The starting design is a 115-residue nanobody that sits across several strands and nearby loops of its target, a DUF2116 family Zn-ribbon domain-containing protein from Pedobacter frigoris. All structures and binding effects here are computed, not measured.

Target sequence: MEKLKACFFCSRSIKGRSDKRFCNDLCRSSYNYGIRRRTSMLLISHINCTLTRNRRILDKLITAGHAQVSKEVLLSDGFDFEHYTSVVSESFNTYCFCYDLGYQIIGEEQILLIKKEELSGLNS

Starting nanobody, numbered sequentially rather than by an antibody scheme: EVQLVESGGGLVQAGESLRLSCAASGSIGEFYEMGWYRQPPGKQREGVAAIWSDGTERYAESVKGRFAISKANAKNTVYLQMNSLRPEDTAVYYCKVRQLFKLYWGQGTQVTVSS

Predicted structure:
Amino acid sequence: MEKLKACFFCSRSIKGRSDKRFCNDLCRSSYNYGIRRRTSMLLISHINCTLTRNRRILDKLITAGHAQVSKEVLLSDGFDFEHYTSVVSESFNTYCFCYDLGYQIIGEEQILLIKKEELSGLNS
Amino acid sequence: EVQLVESGGGLVQAGESLRLSCAASGSIGEFYEMGWYRQPPGKQREGVAAIWSDGTERYAESVKGRFAISKANAKNTVYLQMNSLRPEDTAVYYCKVRQLFKLYWGQGTQVTVSS
Repeated sequence: MEKLKACFFCSRSIKGRSDKRFCNDLCRSSYNYGIRRRTSMLLISHINCTLTRNRRILDKLITAGHAQVSKEVLLSDGFDFEHYTSVVSESFNTYCFCYDLGYQIIGEEQILLIKKEELSGLNS
Repeated sequence: EVQLVESGGGLVQAGESLRLSCAASGSIGEFYEMGWYRQPPGKQREGVAAIWSDGTERYAESVKGRFAISKANAKNTVYLQMNSLRPEDTAVYYCKVRQLFKLYWGQGTQVTVSS
């Protein structure tokens, strides 16, 4: 395979097999490092945005005085039940928090909203 | 602010029954959760039974079939019927209610079950 191809990292011409992608090991290493770093930063940013969105949804409902909502209400607002910052378990109660605001699922469909401060020290 | 008054505790023999009451007064509003917790001697406080606004009831496994929670909404009162009591049920029993986003606890009532 003798066709000239561009290096994926530096864009200079390379010679060799048709599956050759880099001039040398330095170019390969630099390219792979950039890909891995970018992928990690995108994941972390996505998770942070999701947690921030979750907290905003909880804050809106709490501020409006809604102590109990359906699970569907949270889902329709874009709430993501797979992302939280902490879980507090107390007997048959499990609370999930996105920072300082959280929820408890009762039955299969109803959600009780709660502030983390209500569980601090005074609930032992 | 909500105030809770517990009653119905005491000393009983194993196999006997007691009925605990917890009357809530103060701020008017819906109670989203009402329940009973207990603290056995030298142990951490544990949940016993709870009832939520949608009618859901939950019980600790150790009391299922023996204890029954109920509420009288007109009196803002929650009850715990405790049947077939065992020495292991000896504890201080606490009432808990949730109004809006706040949790309120009672002062506790002693239940002692002798063999």

In the binder's CDR2, A50, W52 and R58 gather around target F92, while Y32 of CDR1 rests on target A67, Q68 and L112. From CDR3, R98 hydrogen-bonds to the backbone of target L113, F101 nestles beside target I62, and K102 pairs with target E118.

Is the A50Y plus F101N variant affinity-enhancing, affinity-reducing or neutral? Strongly affinity-reducing, by prediction. Binder A50 originally lies against target F92, and F101 against target I62, G65, H66, A67 and L113; the variant cannot be placed reliably. Crowding by tyrosine or loss of the phenyl ring could each be responsible.

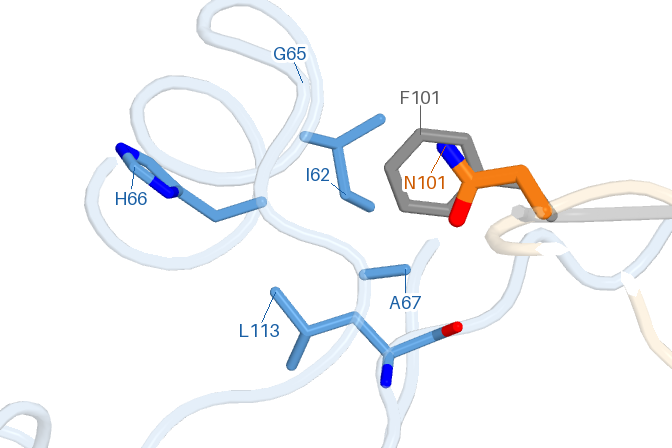
F101N laid onto the earlier pose, with the old side chain gray, the new one orange, and target I62, G65, H66, A67 and L113 blue. Here and below, any dashes link polar atoms that lie close in one sampled model; the text follows the consensus of the predictions, so the two can differ.

How would affinity compare if the binder differed only by R58L? It is predicted to be lower. The CDR2 arginine lies against target F92 and hydrogen-bonds to its backbone, which a leucine side chain cannot do. The binder adopts another pose, with L58 on target S30 and Y33, suggesting that arginine helps set the orientation.

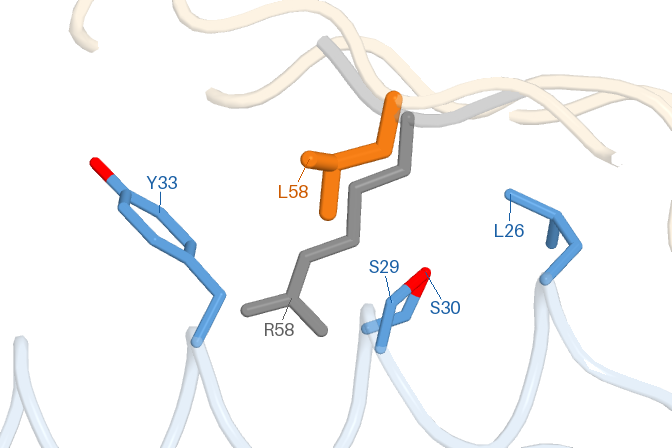
R58L near target S30 and Y33, with the old binder laid onto the new pose.

Does the K102R variant bind more tightly than the running best? No, predicted binding is essentially unchanged. Arginine keeps this CDR3 salt bridge to target E118 and adds some packing, so either positive side chain seems to serve.

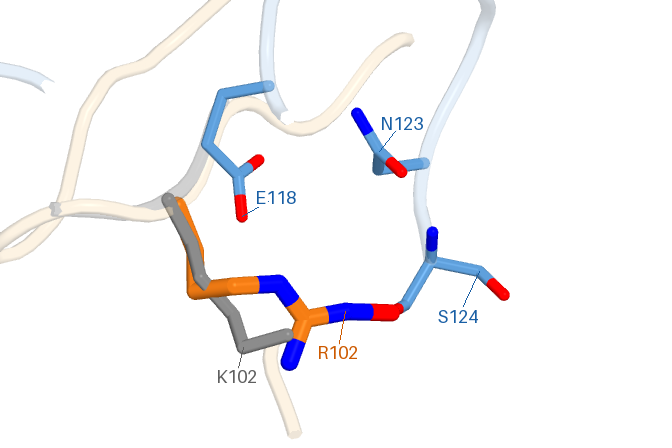
K102R beside target E118, N123 and S124.

Does S53E improve recognition of the target? No, modelled recognition worsens sharply. The small CDR2 serine hydrogen-bonds to target Q68, whereas glutamate leaves the binder without a dependable placement. Its length or charge may be hard to accommodate.

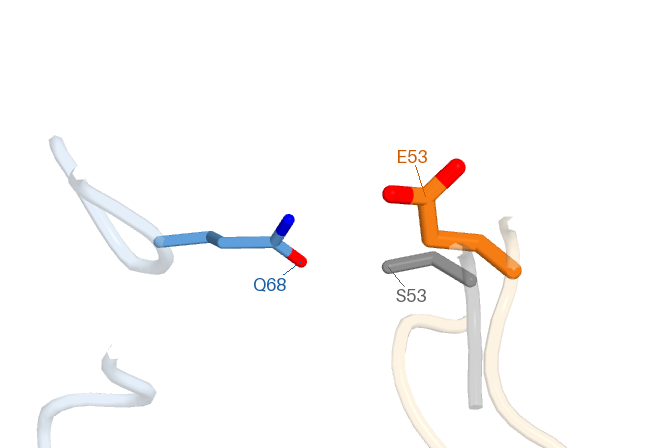
S53E near target Q68, laid onto the earlier pose.

Following L100D, how does the binder compare with the running best? It is predicted to bind better, and L100D is carried forward. The CDR3 leucine only grazes target G65 and A67, and aspartate grazes just A67. Elsewhere, binder S53 gains a hydrogen bond to target Q110. A charged group may suit such a lightly engaged position better than a greasy one.

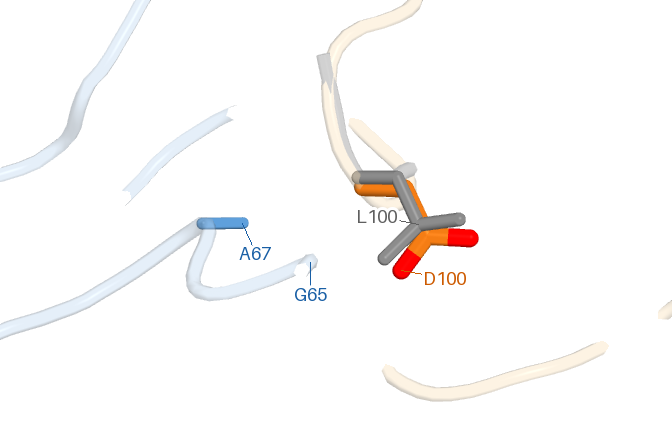
L100D beside target G65 and A67.

Does F101L improve binding, or is it a liability? Neither; it is computed to be neutral, and F101 stays. Leucine keeps the ring's contacts with target I62, A67 and L113 but gives up G65 and H66. The nonpolar part of this patch appears to matter most.

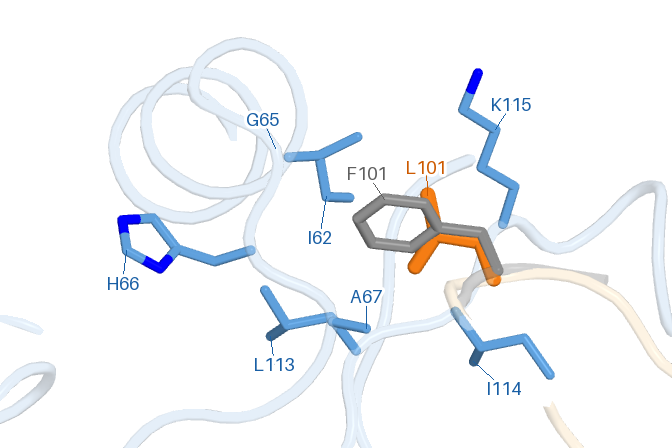
F101L among target I62, G65, H66, A67 and L113.

Does Y59R enhance affinity, reduce it or leave it alone? It enhances predicted affinity and joins the running best. Both side chains at this CDR2 position merely brush target F92. Binder D54 gains packing on target I106, while hydrogen bonds from binder S53, R58 and R98 to target Q110, F92 and Q104, respectively, disappear. These contacts do not explain the gain.

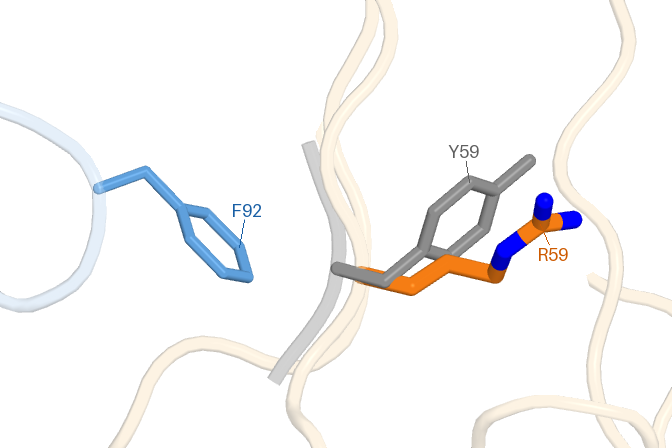
Y59R beside target F92.

With D54E as the only difference from the running best, how would affinity compare? Expected affinity is roughly unchanged, so D54 stays. The longer CDR2 acid keeps contact with target I106 and also reaches Q110. Contacts gained by binder T56 and R98 may be offset by the lost salt bridge between binder K96 and target E90.

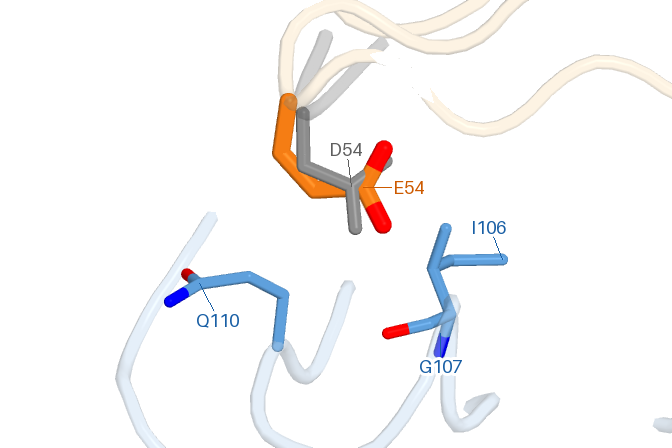
D54E beside target I106, G107 and Q110.

Does F31L make the binder hold more tightly? No, computed binding is about the same. Neither side chain at this CDR1 position makes lasting contact with the target, which probably explains the indifference.

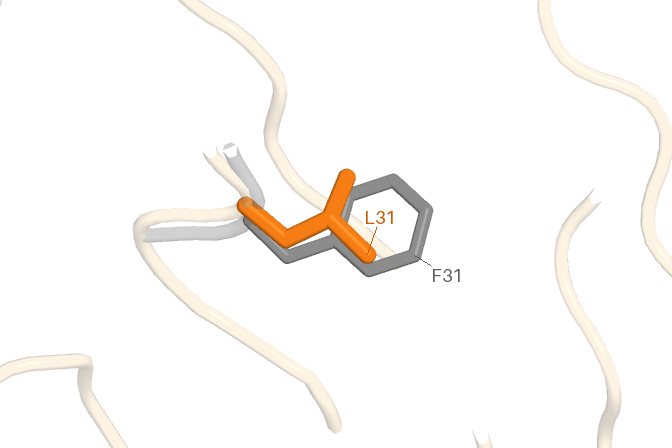
F31L, with no target residue close enough to draw.

Do R59L and F101H together improve recognition? No, predicted recognition worsens. Binder position 59 loses its faint touch on target F92, and histidine keeps target I62 and L113 but loses G65, H66 and A67. A more polar ring may suit that patch poorly, but the helpful R59 is also gone, so the blame cannot be assigned.

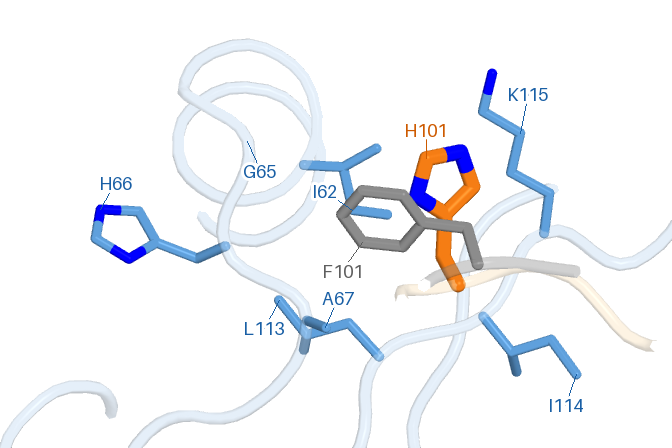
F101H among target I62, G65, H66, A67 and L113.

After K96H, how does binding compare with the running best? It is modelled as comparable. Histidine drops the CDR3 lysine's salt bridge to target E90, while binder S53 and D54 gain hydrogen bonds to target Q110. The bridge seems dispensable, or at least replaceable.

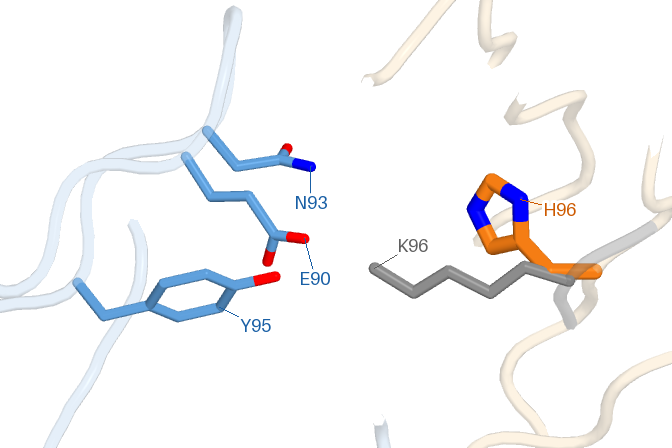
K96H near target E90, N93 and Y95.

Is R98S an improvement or a liability? It is a severe liability for predicted binding. The CDR3 arginine lies along target L112 and hydrogen-bonds to the backbone of target L113. Serine makes no stable contact, probably because it is too short to reach that strand.

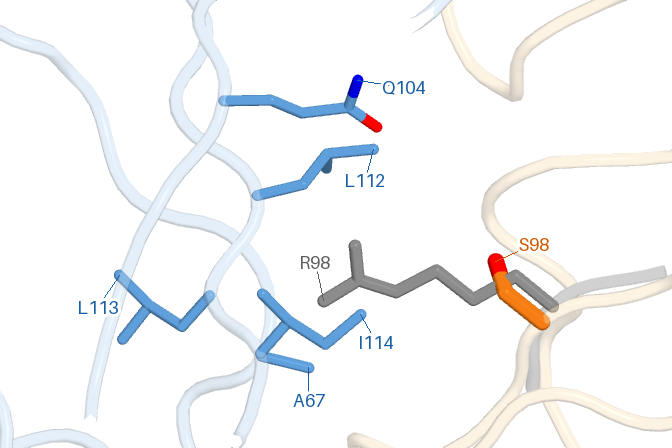
R98S near target Q104, L112, L113 and I114.

Would you class L103F as affinity-enhancing, affinity-reducing or neutral? Neutral, by prediction. The CDR3 leucine touches target I114 and makes a backbone hydrogen bond to target E118. Phenylalanine spreads over target I114, E118 and L122 but lacks that bond, so the wider coverage may be an even trade.

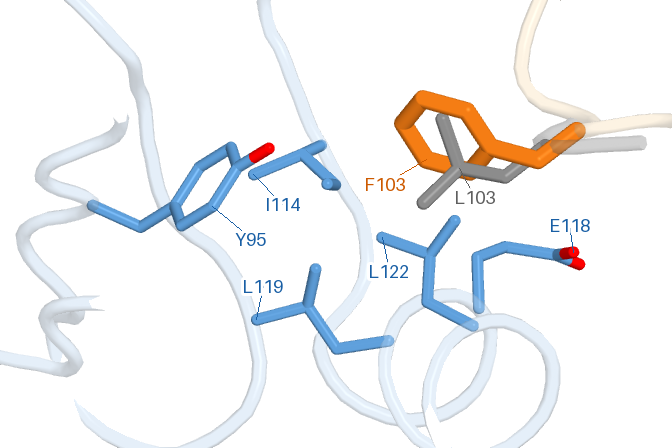
L103F beside target I114, E118 and L122.

What would happen to affinity with L103M instead? Computed affinity stays comparable, and L103 remains. Methionine preserves leucine's contacts and extends to target Y95 and L119, while binder E33 and K96 lose polar links. Extra nonpolar contact here evidently does not guarantee a gain.

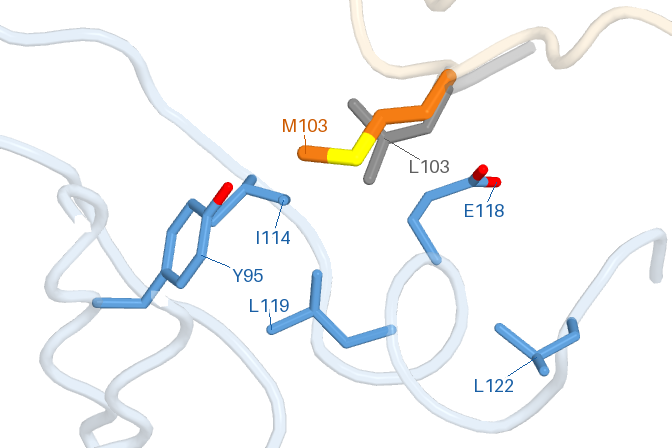
L103M beside target Y95, I114, E118 and L119.

Does a variant with E30I and W52L bind more tightly? No; predicted binding is much weaker. Position 30 in CDR1 has no persistent target contact either way. In CDR2, tryptophan spans target F92 and I106, while leucine reaches only I106. Losing the broad ring is the likelier cause, though neither substitution is tested alone.

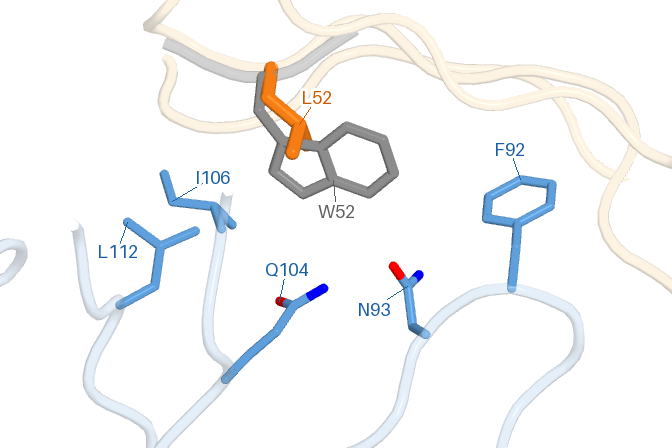
W52L near target F92, I106 and L112.

Does pairing E33T with K102V confer better recognition? No, modelled recognition is far poorer. Threonine loses the CDR1 glutamate's hydrogen bond to target N93, and valine loses the lysine's salt bridge to target E118. Binder Y37 also lets go of target N93. Other variants lose the E33 bond harmlessly, which points toward K102V without proving it responsible.

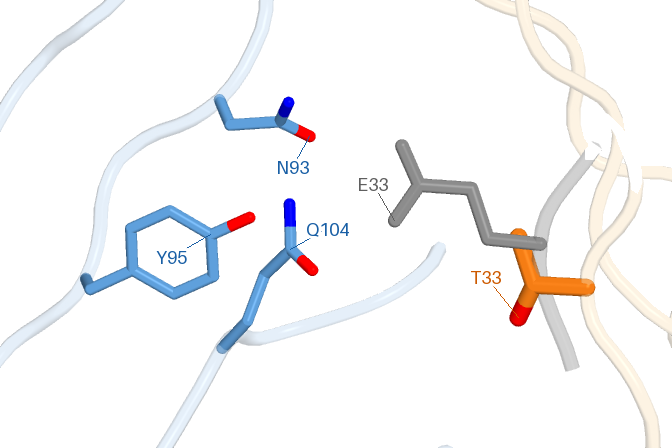
E33T near target N93, Y95 and Q104.

Following Y32T and R98S, how does the binder fare against the running best? It is predicted to bind far worse. Threonine keeps target L112 but loses the tyrosine's contacts with target A67 and Q68, and serine again loses the arginine's hold. R98S alone causes a large drop, so the cost of Y32T is unclear.

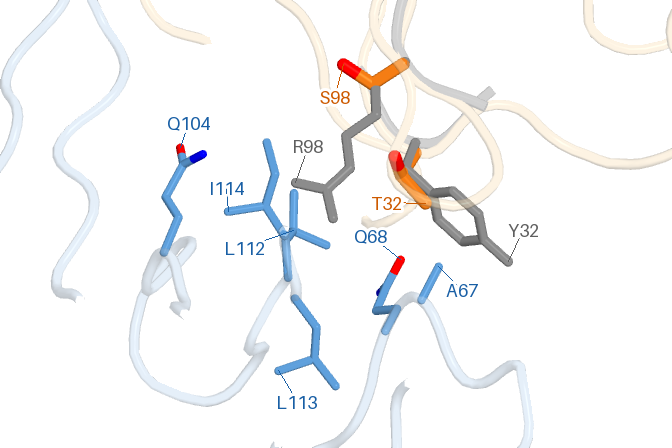
Y32T and R98S near target A67, Q68, L112 and L113.

Does S53N help binding or hinder it? Neither, by prediction, and S53 stays. Asparagine keeps the hydrogen bond to target Q68 and adds one to target Q110, while other contacts come and go. Set beside S53E, this suggests that the position accepts compact, uncharged polar groups.

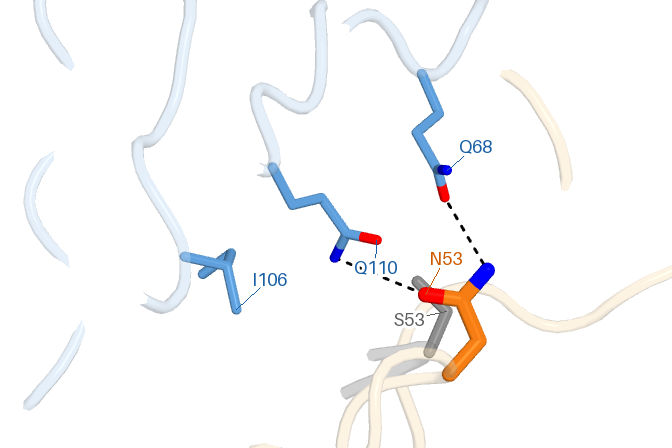
S53N beside target Q68, I106 and Q110.

Are D54N and L103I together affinity-enhancing, affinity-reducing or neutral? They enhance predicted affinity, and both are kept. Where aspartate rests on target I106, asparagine hydrogen-bonds to that residue's backbone and to target Q110, plausibly because its amide can donate hydrogen bonds. Isoleucine retains leucine's contacts and adds packing on target E118 and L122. Meanwhile, binder S53 switches from target Q68 to Q110, and binder R98 leaves target L112. Neither substitution can be credited alone.

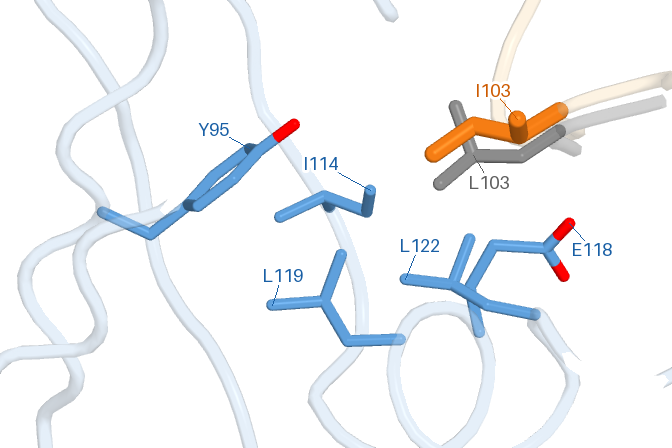
L103I beside target I114, E118 and L122.

The best design overall carries D54N, Y59R, L100D and L103I. It is predicted to bind far better than the start, and its interface is modelled with confidence.

Final sequence: EVQLVESGGGLVQAGESLRLSCAASGSIGEFYEMGWYRQPPGKQREGVAAIWSNGTERRAESVKGRFAISKANAKNTVYLQMNSLRPEDTAVYYCKVRQDFKIYWGQGTQVTVSS

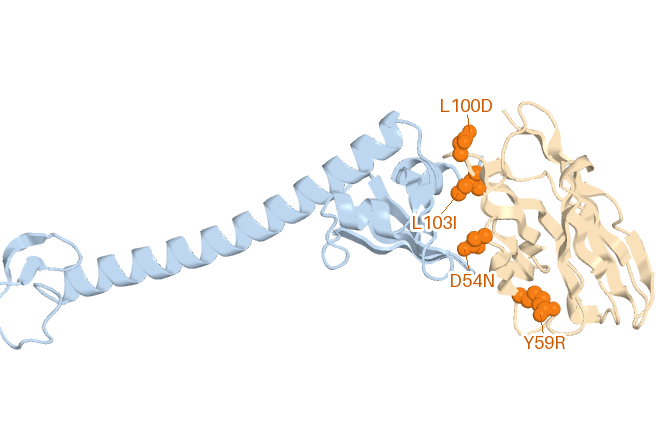
The whole final complex, with the target pale blue, the binder pale orange and side chains that differ from the start as orange spheres.

Against this target, the predictions favor a CDR3 with arginine at 98 to reach the backbone of target L113, and a sizeable nonpolar residue at 101, phenylalanine or leucine, for target I62, A67 and L113. Lysine or arginine at binder 102 suits target E118, and a hydrophobic residue at 103 suits target I114. At the fringe of the interface, aspartate is favored over leucine at binder 100, and arginine over tyrosine at 59.

In CDR2, they favor R58 against target F92 and a small, neutral hydrogen-bonding residue at 53. Paired substitutions give more tentative support to a broad aromatic at binder 52, spanning target F92 and I106, and to asparagine at binder 54 alongside isoleucine at 103. They argue against serine at binder 98, glutamate at 53 and leucine at 58 and, less certainly, against bulk at 50, polarity at 101 or loss of the charge at 102.